# Variants of a minibinder against a bacterial ABM domain-containing protein

Target, an ABM domain-containing protein: MIQISGTIKLGRTIDAATRKAIVEMVRASRAEDGCLDYTFASDIADPDTLILFERWRDRAALDAHGQSEHMAEFQKVMAANPPQSRDLRIYETDDGQPLG

Starting binder, 91 residues: HHYRFPGLSEEELEGLYNDAYNALYYLYNYYYRKLRKTERFKRRFAGRSEEELAEEIKRRIRENAEEVVRESRNREELLRRAERKVEEFYR

The two are predicted to dock like this:
Amino acid sequence: MIQISGTIKLGRTIDAATRKAIVEMVRASRAEDGCLDYTFASDIADPDTLILFERWRDRAALDAHGQSEHMAEFQKVMAANPPQSRDLRIYETDDGQPLG
Amino acid sequence: HHYRFPGLSEEELEGLYNDAYNALYYLYNYYYRKLRKTERFKRRFAGRSEEELAEEIKRRIRENAEEVVRESRNREELLRRAERKVEEFYR
């Protein structure tokens, strides 16, 4: 299982076009074969920072995601209004166990 | 360096560099994805591994970011120039 997680610091209040693109990216990514989880969230303590959390069945599923049309459309929108910084990390790991 | 942006502080120029850098990051990835399967792309980059191309793109992002900040008069022009730099690379 492949996990990608971390933060994207926007450095500004999210605009309507970027918010719409994120929603479309999330919905399309969740529909992909091999997507176990795909979520953008706002950091409550710093709402101009987005938290990204992805889980993919295997490397092939992640590669297909990277080549998807919704990834390309998302990249185009992000290029027009780029974030201030990114700190995303990739992990090869198991599915974990429930805590509690 | 001589800049066309009027009256900006060093902090404001660094912010513009950061914007250009991040825009170029997404633009290089966008065009790579759109073009990688075309015959022109395959012929143009046939002698390079994916790793070699990725390293060259990282270097170009930094260089292009410096260039567009230096060349542009405003943020809109900066973003248009950034896209032209990427398009020229993949031509």

The site comprised a helical stretch of the target from G66 to A80, a loop containing P82 and P83, and the strand from Q84 to R86. The binder met it mainly with helix 1. Binder N18 and N22 hydrogen-bonded to the target backbone where loop joins strand, and D19 formed a salt bridge with target R12. Binder A23 lay against target P82, and Y25 against target R86, while binder Y26, L27, Y30, R33 and R36 ran along the helical stretch.

All structures, and all gains, losses and neutral effects, are computational estimates rather than measurements. Each variant was made from and compared with the incumbent, the best design up to that point.

## 1. N22L and K34E

For the binder carrying N22L and K34E, predicted association was strongly disfavored relative to the incumbent, and no reliable pose emerged. Binder N22 had hydrogen-bonded to target R86 and the backbone of P83 and Q84, which a leucine side chain cannot do. Binder K34 had no steady contact, but the two edits were not separated.

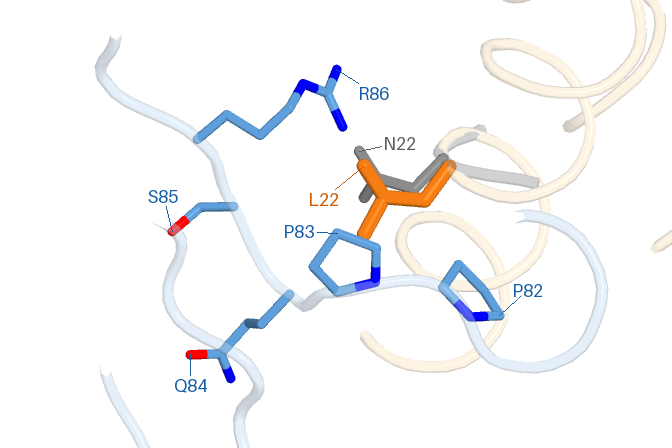
N22L, laid onto the incumbent's pose, with the old side chain gray, the new one orange and target P82 to R86 blue. The close-ups each come from a single predicted structure, whose polar contacts are dashed; only those that persist from model to model count as bonds in the text.

## 2. G15R

For the G15R variant, the computed strength of binding persisted. Glycine had made no steady contact, and arginine only grazed target G11 and Q84, while binder N22 gained packing on target P82. The edit was not kept.

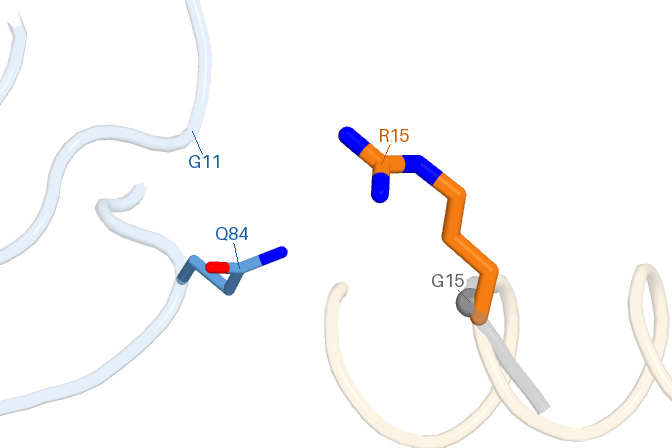
G15R beside target G11 and Q84.

## 3. Y26Q

On this prediction, Y26Q would make binding much weaker. The tyrosine had nestled among target Q75, M78, A79 and P83, and with glutamine the binder could not be placed confidently. A smaller, polar side chain probably covered this largely nonpolar patch poorly.

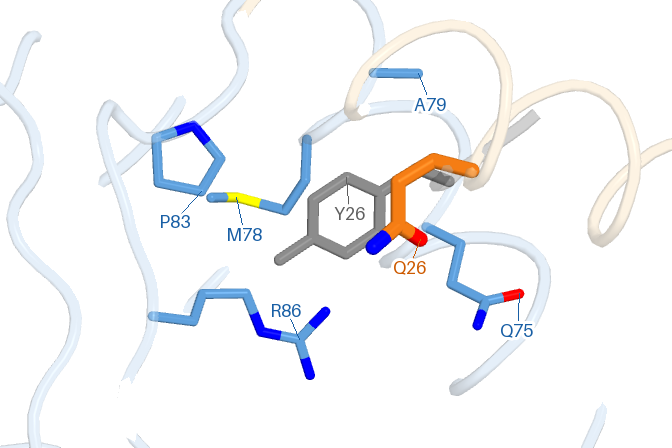
Y26Q with target Q75, M78, A79, P83 and R86.

## 4. A23I and Y30S

The binder bearing A23I and Y30S was predicted to stick far worse than the incumbent and had no dependable pose. A23 had rested on target P82, and Y30 on target A72 and K76. Crowding by isoleucine, loss of the aromatic ring, or both could have been responsible.

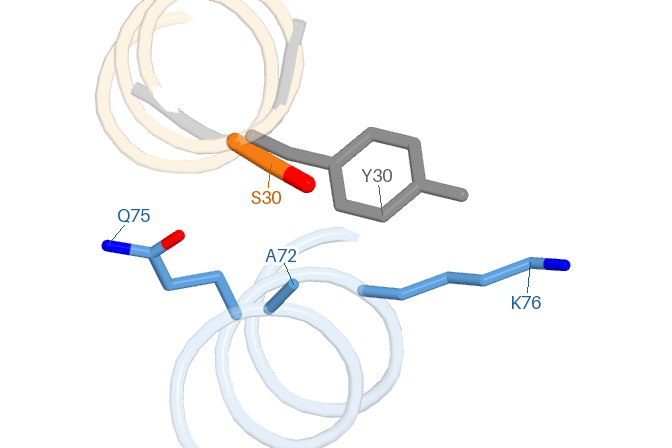
Y30S, laid onto the incumbent's pose, with target A72, Q75 and K76.

## 5. R75P

With R75P, modelled association was disfavored relative to the incumbent. The edit removed a positive charge on binder helix 4 that had sat near target R12, yet the pose became uncertain. Proline may have disturbed the helix enough to outweigh any relief from repulsion.

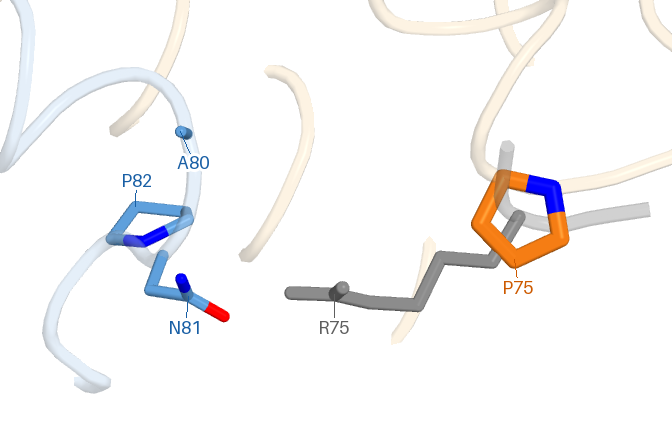
R75P with target A80, N81 and P82.

## 6. N22K and R33H

For the N22K and R33H variant, predicted binding strength held steady, although in a different pose. K22 gave up the asparagine's hydrogen bonds and lay against target Q75, near the like charge of target R86. Binder position 33 exchanged packing on target G66 and M71 for packing and a hydrogen bond with Q67. Gains and losses may have balanced, and neither edit was kept.

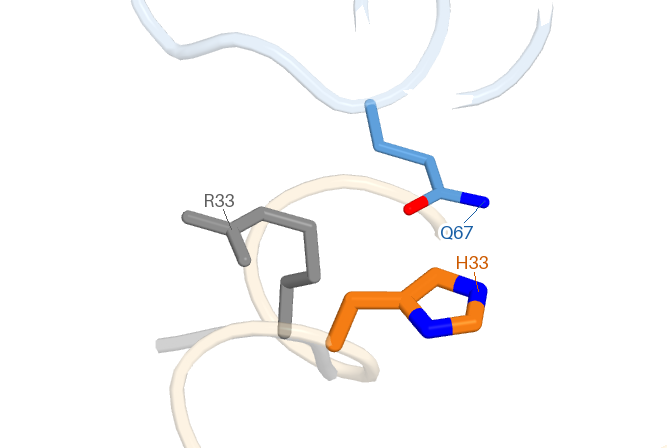
R33H beside target Q67, with the old binder laid onto the new pose.

## 7. K34R

By this estimate, K34R would leave binding about the same. Where lysine had no steady partner, arginine formed a salt bridge with target E69 and touched A72. The added contacts did not translate into a gain, and the starting design remained the incumbent.

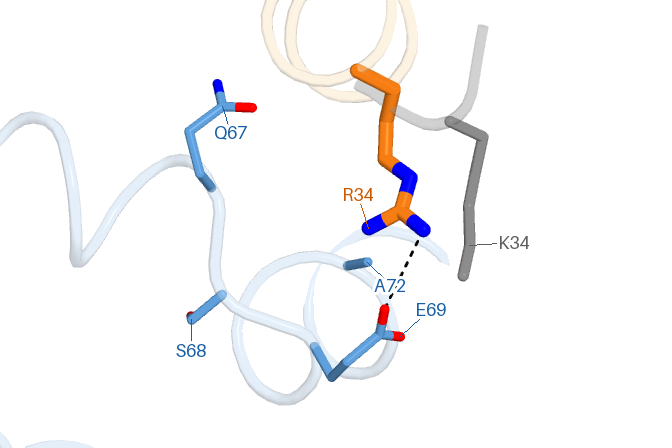
K34R with target Q67, S68, E69 and A72.

## 8. Y26D

The binder bearing Y26D was expected to hold the target far less well than the incumbent. As with glutamine, no reliable pose remained. Aspartate removed the ring that had covered target M78, A79 and P83 and put a charge in its place, again suggesting that this patch needed a large nonpolar surface.

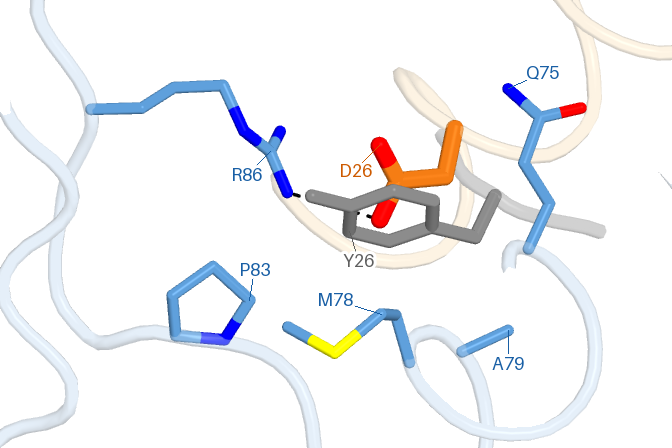
Y26D with target Q75, M78, A79, P83 and R86.

## 9. D19W

For the binder carrying D19W, predicted association was favored over the incumbent. The salt bridge to target R12 was lost, but tryptophan packed against target P82 and hydrogen-bonded to its backbone. An indole offers both a flat face for proline and an NH donor, which plausibly explained the gain. Target R86 also traded a hydrogen bond with binder N22 for one with Y25 and gained packing from binder N22 and Y26. D19W was carried forward.

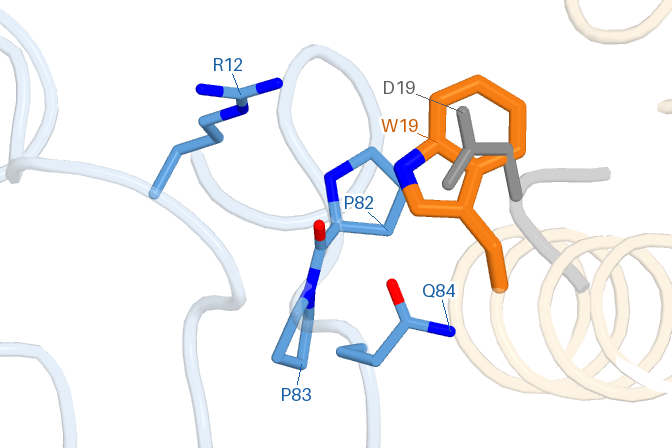
D19W with target R12, P82, P83 and Q84.

## 10. A23Y

For the A23Y variant, computed binding strength shrank sharply, and no convincing pose was found. The alanine methyl had sat directly against target P82, probably leaving no room for a ring.

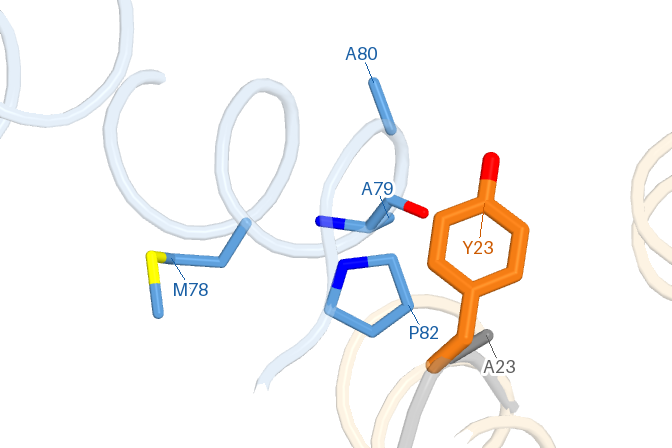
A23Y, laid onto the incumbent's pose, with target M78, A79, A80 and P82.

## 11. L79W

On this prediction, L79W would weaken binding greatly. L79, on binder helix 4, had only brushed target A79, A80 and P82, so lost contacts hardly explained why the pose became unreliable. Tryptophan may have crowded the interface or the binder's own helices.

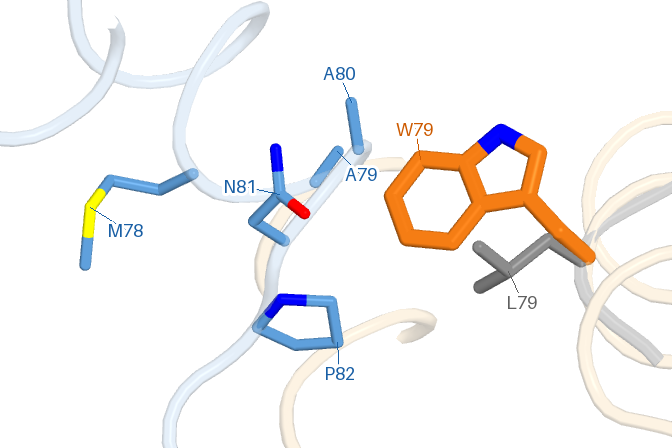
L79W, laid onto the incumbent's pose, with target M78 to P82.

## 12. Y25F and N29T

The binder bearing Y25F and N29T was predicted to stick about as well as the incumbent. F25 still lay against target R86 but, lacking the hydroxyl, lost its hydrogen bond. T29 hydrogen-bonded to target Q75, which asparagine had scarcely reached, and binder Y30 gained packing there too. The effects may have been small or offsetting, and neither edit was kept.

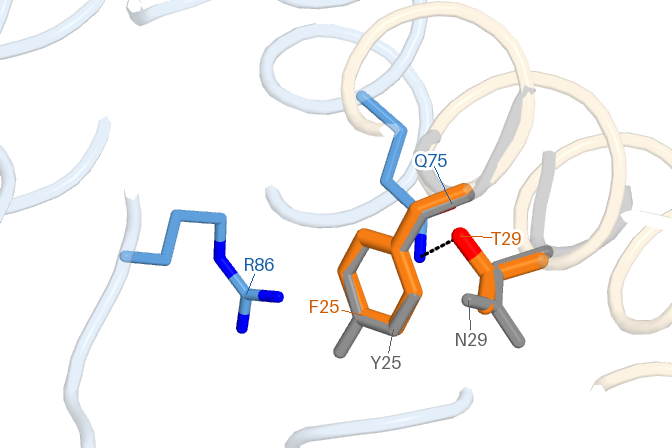
Y25F and N29T with target Q75 and R86.

## 13. W19Y

With W19Y, modelled association was on par with the incumbent. Tyrosine retained the packing on target P82 without the backbone hydrogen bond, and binder R36 lost its hydrogen bond to target Q67. Ring contact with the proline therefore seemed to matter more than the indole's bond. W19 stayed.

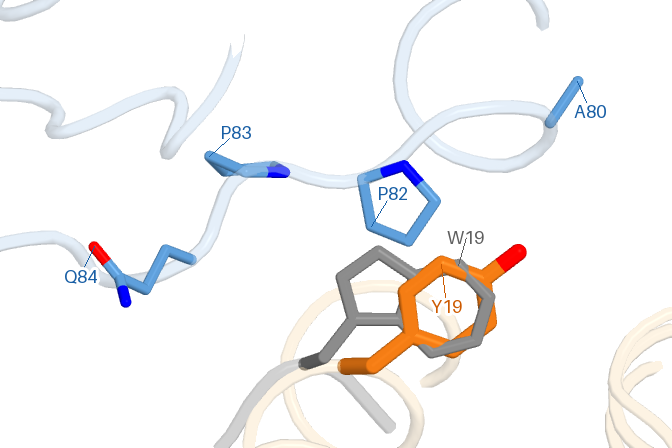
W19Y with target A80, P82, P83 and Q84.

## 14. R33T

For the R33T variant, predicted binding strength grew substantially. Arginine had touched target G66 and hydrogen-bonded to its backbone. Threonine instead packed against target Q67 and A72 and hydrogen-bonded to Q75, while binder Y30 and K34 gained packing on target Q75 and A72, respectively. The shorter side chain may have let the helices fit more closely. R33T joined D19W in the incumbent.

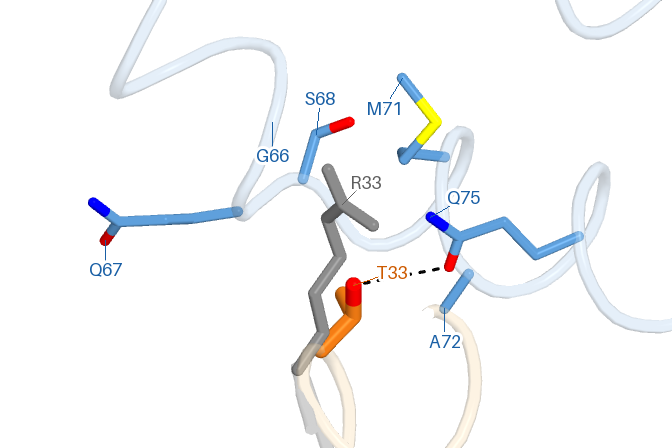
R33T with target G66, Q67, S68, M71, A72 and Q75.

## 15. K34Y and L79K

By this estimate, K34Y with L79K would make binding weaker. In the incumbent, K34 formed a salt bridge with target E69 and rested on A72, whereas tyrosine merely skimmed A72. Binder K79 gained a hydrogen bond to the backbone of target A80, which leucine had only grazed, and binder G15 lost its backbone bond to target Q84. This variant alone could not apportion the loss.

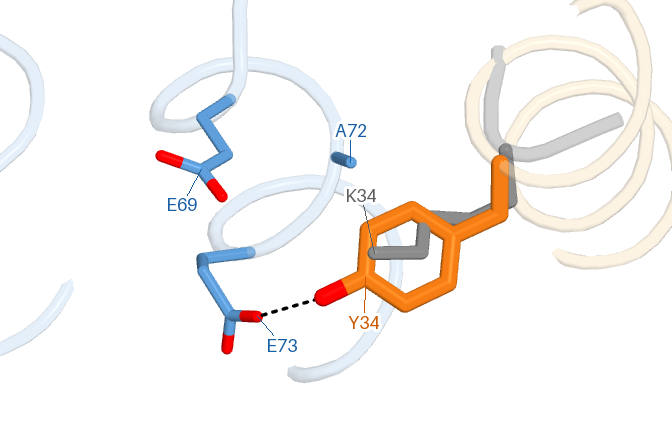
K34Y with target E69, A72 and E73.

## 16. K34Y

The binder bearing K34Y alone was computed to stick worse than the incumbent. Tyrosine packed on target A72 and hydrogen-bonded to E73, but the E69 salt bridge disappeared, as did the contacts of binder Y30 and T33 with target Q75. K34Y was thus sufficient for a loss, suggesting that a positive charge suited this acidic stretch.

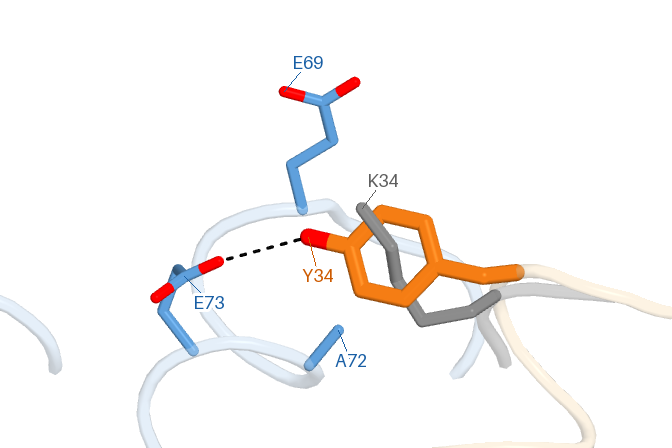
The single edit K34Y with target E69, A72 and E73.

## 17. N22H and Y26M

For the binder carrying N22H and Y26M, predicted association was strongly disfavored. H22 kept the backbone hydrogen bond to target P83, lost that to Q84, and shifted packing from R86 to S85. M26 retained most of the tyrosine's partners but not target R86, which also lost its hydrogen bond with binder Y25. Binder Y30 and T33 let go of target Q75. New contacts, including salt bridges from binder K34 and E83 to target E73 and K76, evidently did not compensate. Neither edit was tested alone.

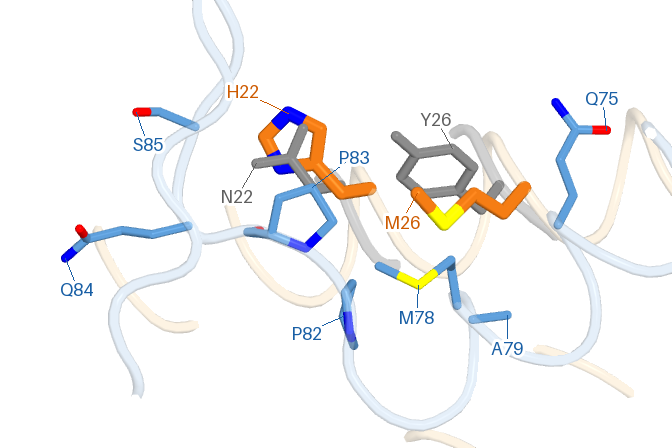
Y26M and N22H with target Q75, M78, A79 and P82 to S85.

## 18. G15H

For the G15H variant, modelled binding strength was essentially unchanged. Histidine added packing on target Q84, while the existing hydrogen bond to that residue, made by the binder's backbone, survived. The side chain apparently mattered little, and the edit was not kept.

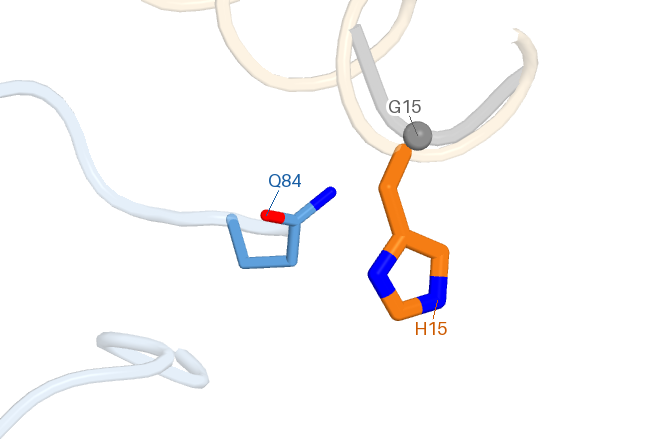
G15H beside target Q84.

## 19. G15R and N22Q

On this prediction, G15R with N22Q would make binding stronger. R15 preserved the backbone hydrogen bond to target Q84. Q22 lost the asparagine's bonds to the target backbone but extended its packing from P83 and R86 to include S85. G15R had been neutral in the starting design, which hints at a role for the longer amide, but neither edit was isolated in this background. Both were kept.

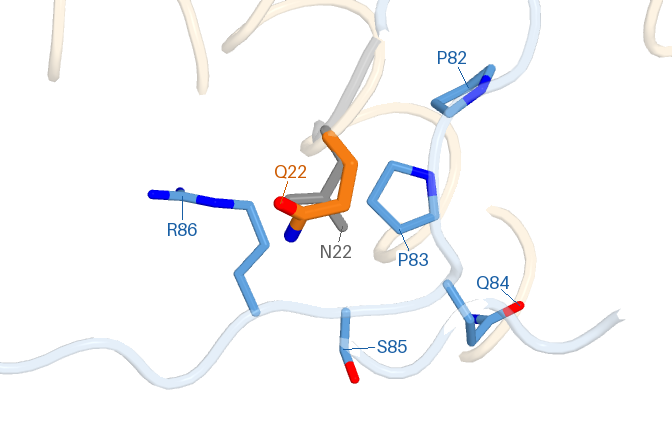
N22Q with target P82 to R86.

## The best design and the target's preferences

Variant 19, carrying G15R, D19W, N22Q and R33T, was the best overall. It was predicted to bind far better than the start, with a confidently modelled interface.

Final binder: HHYRFPGLSEEELERLYNWAYQALYYLYNYYYTKLRKTERFKRRFAGRSEEELAEEIKRRIRENAEEVVRESRNREELLRRAERKVEEFYR

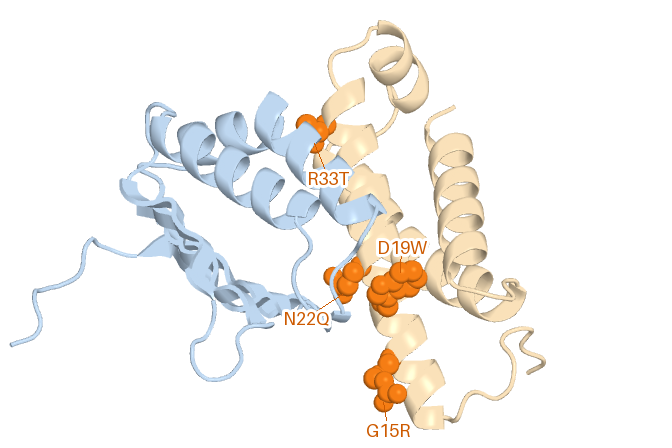
The final complex, with the target pale blue, the binder pale orange and side chains that differ from the start as orange spheres.

The predictions favor an interface carried by binder helix 1. At the target's loop and strand, they favor tryptophan or tyrosine at binder position 19 and a small residue at 23, both against target P82. Glutamine at 22 did best, in combination with arginine at 15. In the middle, they favor tyrosine at 26 over target M78, A79 and P83, with less direct support for aromatic rings at 25 and 30. Along the target's helical stretch, they favor threonine at 33 and a positive side chain at 34 near target E69.

They argue against small polar or acidic residues at binder position 26, a bulky ring at 23 or 79, tyrosine at 34 and proline at 75. An added salt bridge or hydrogen bond did not by itself ensure better predicted binding.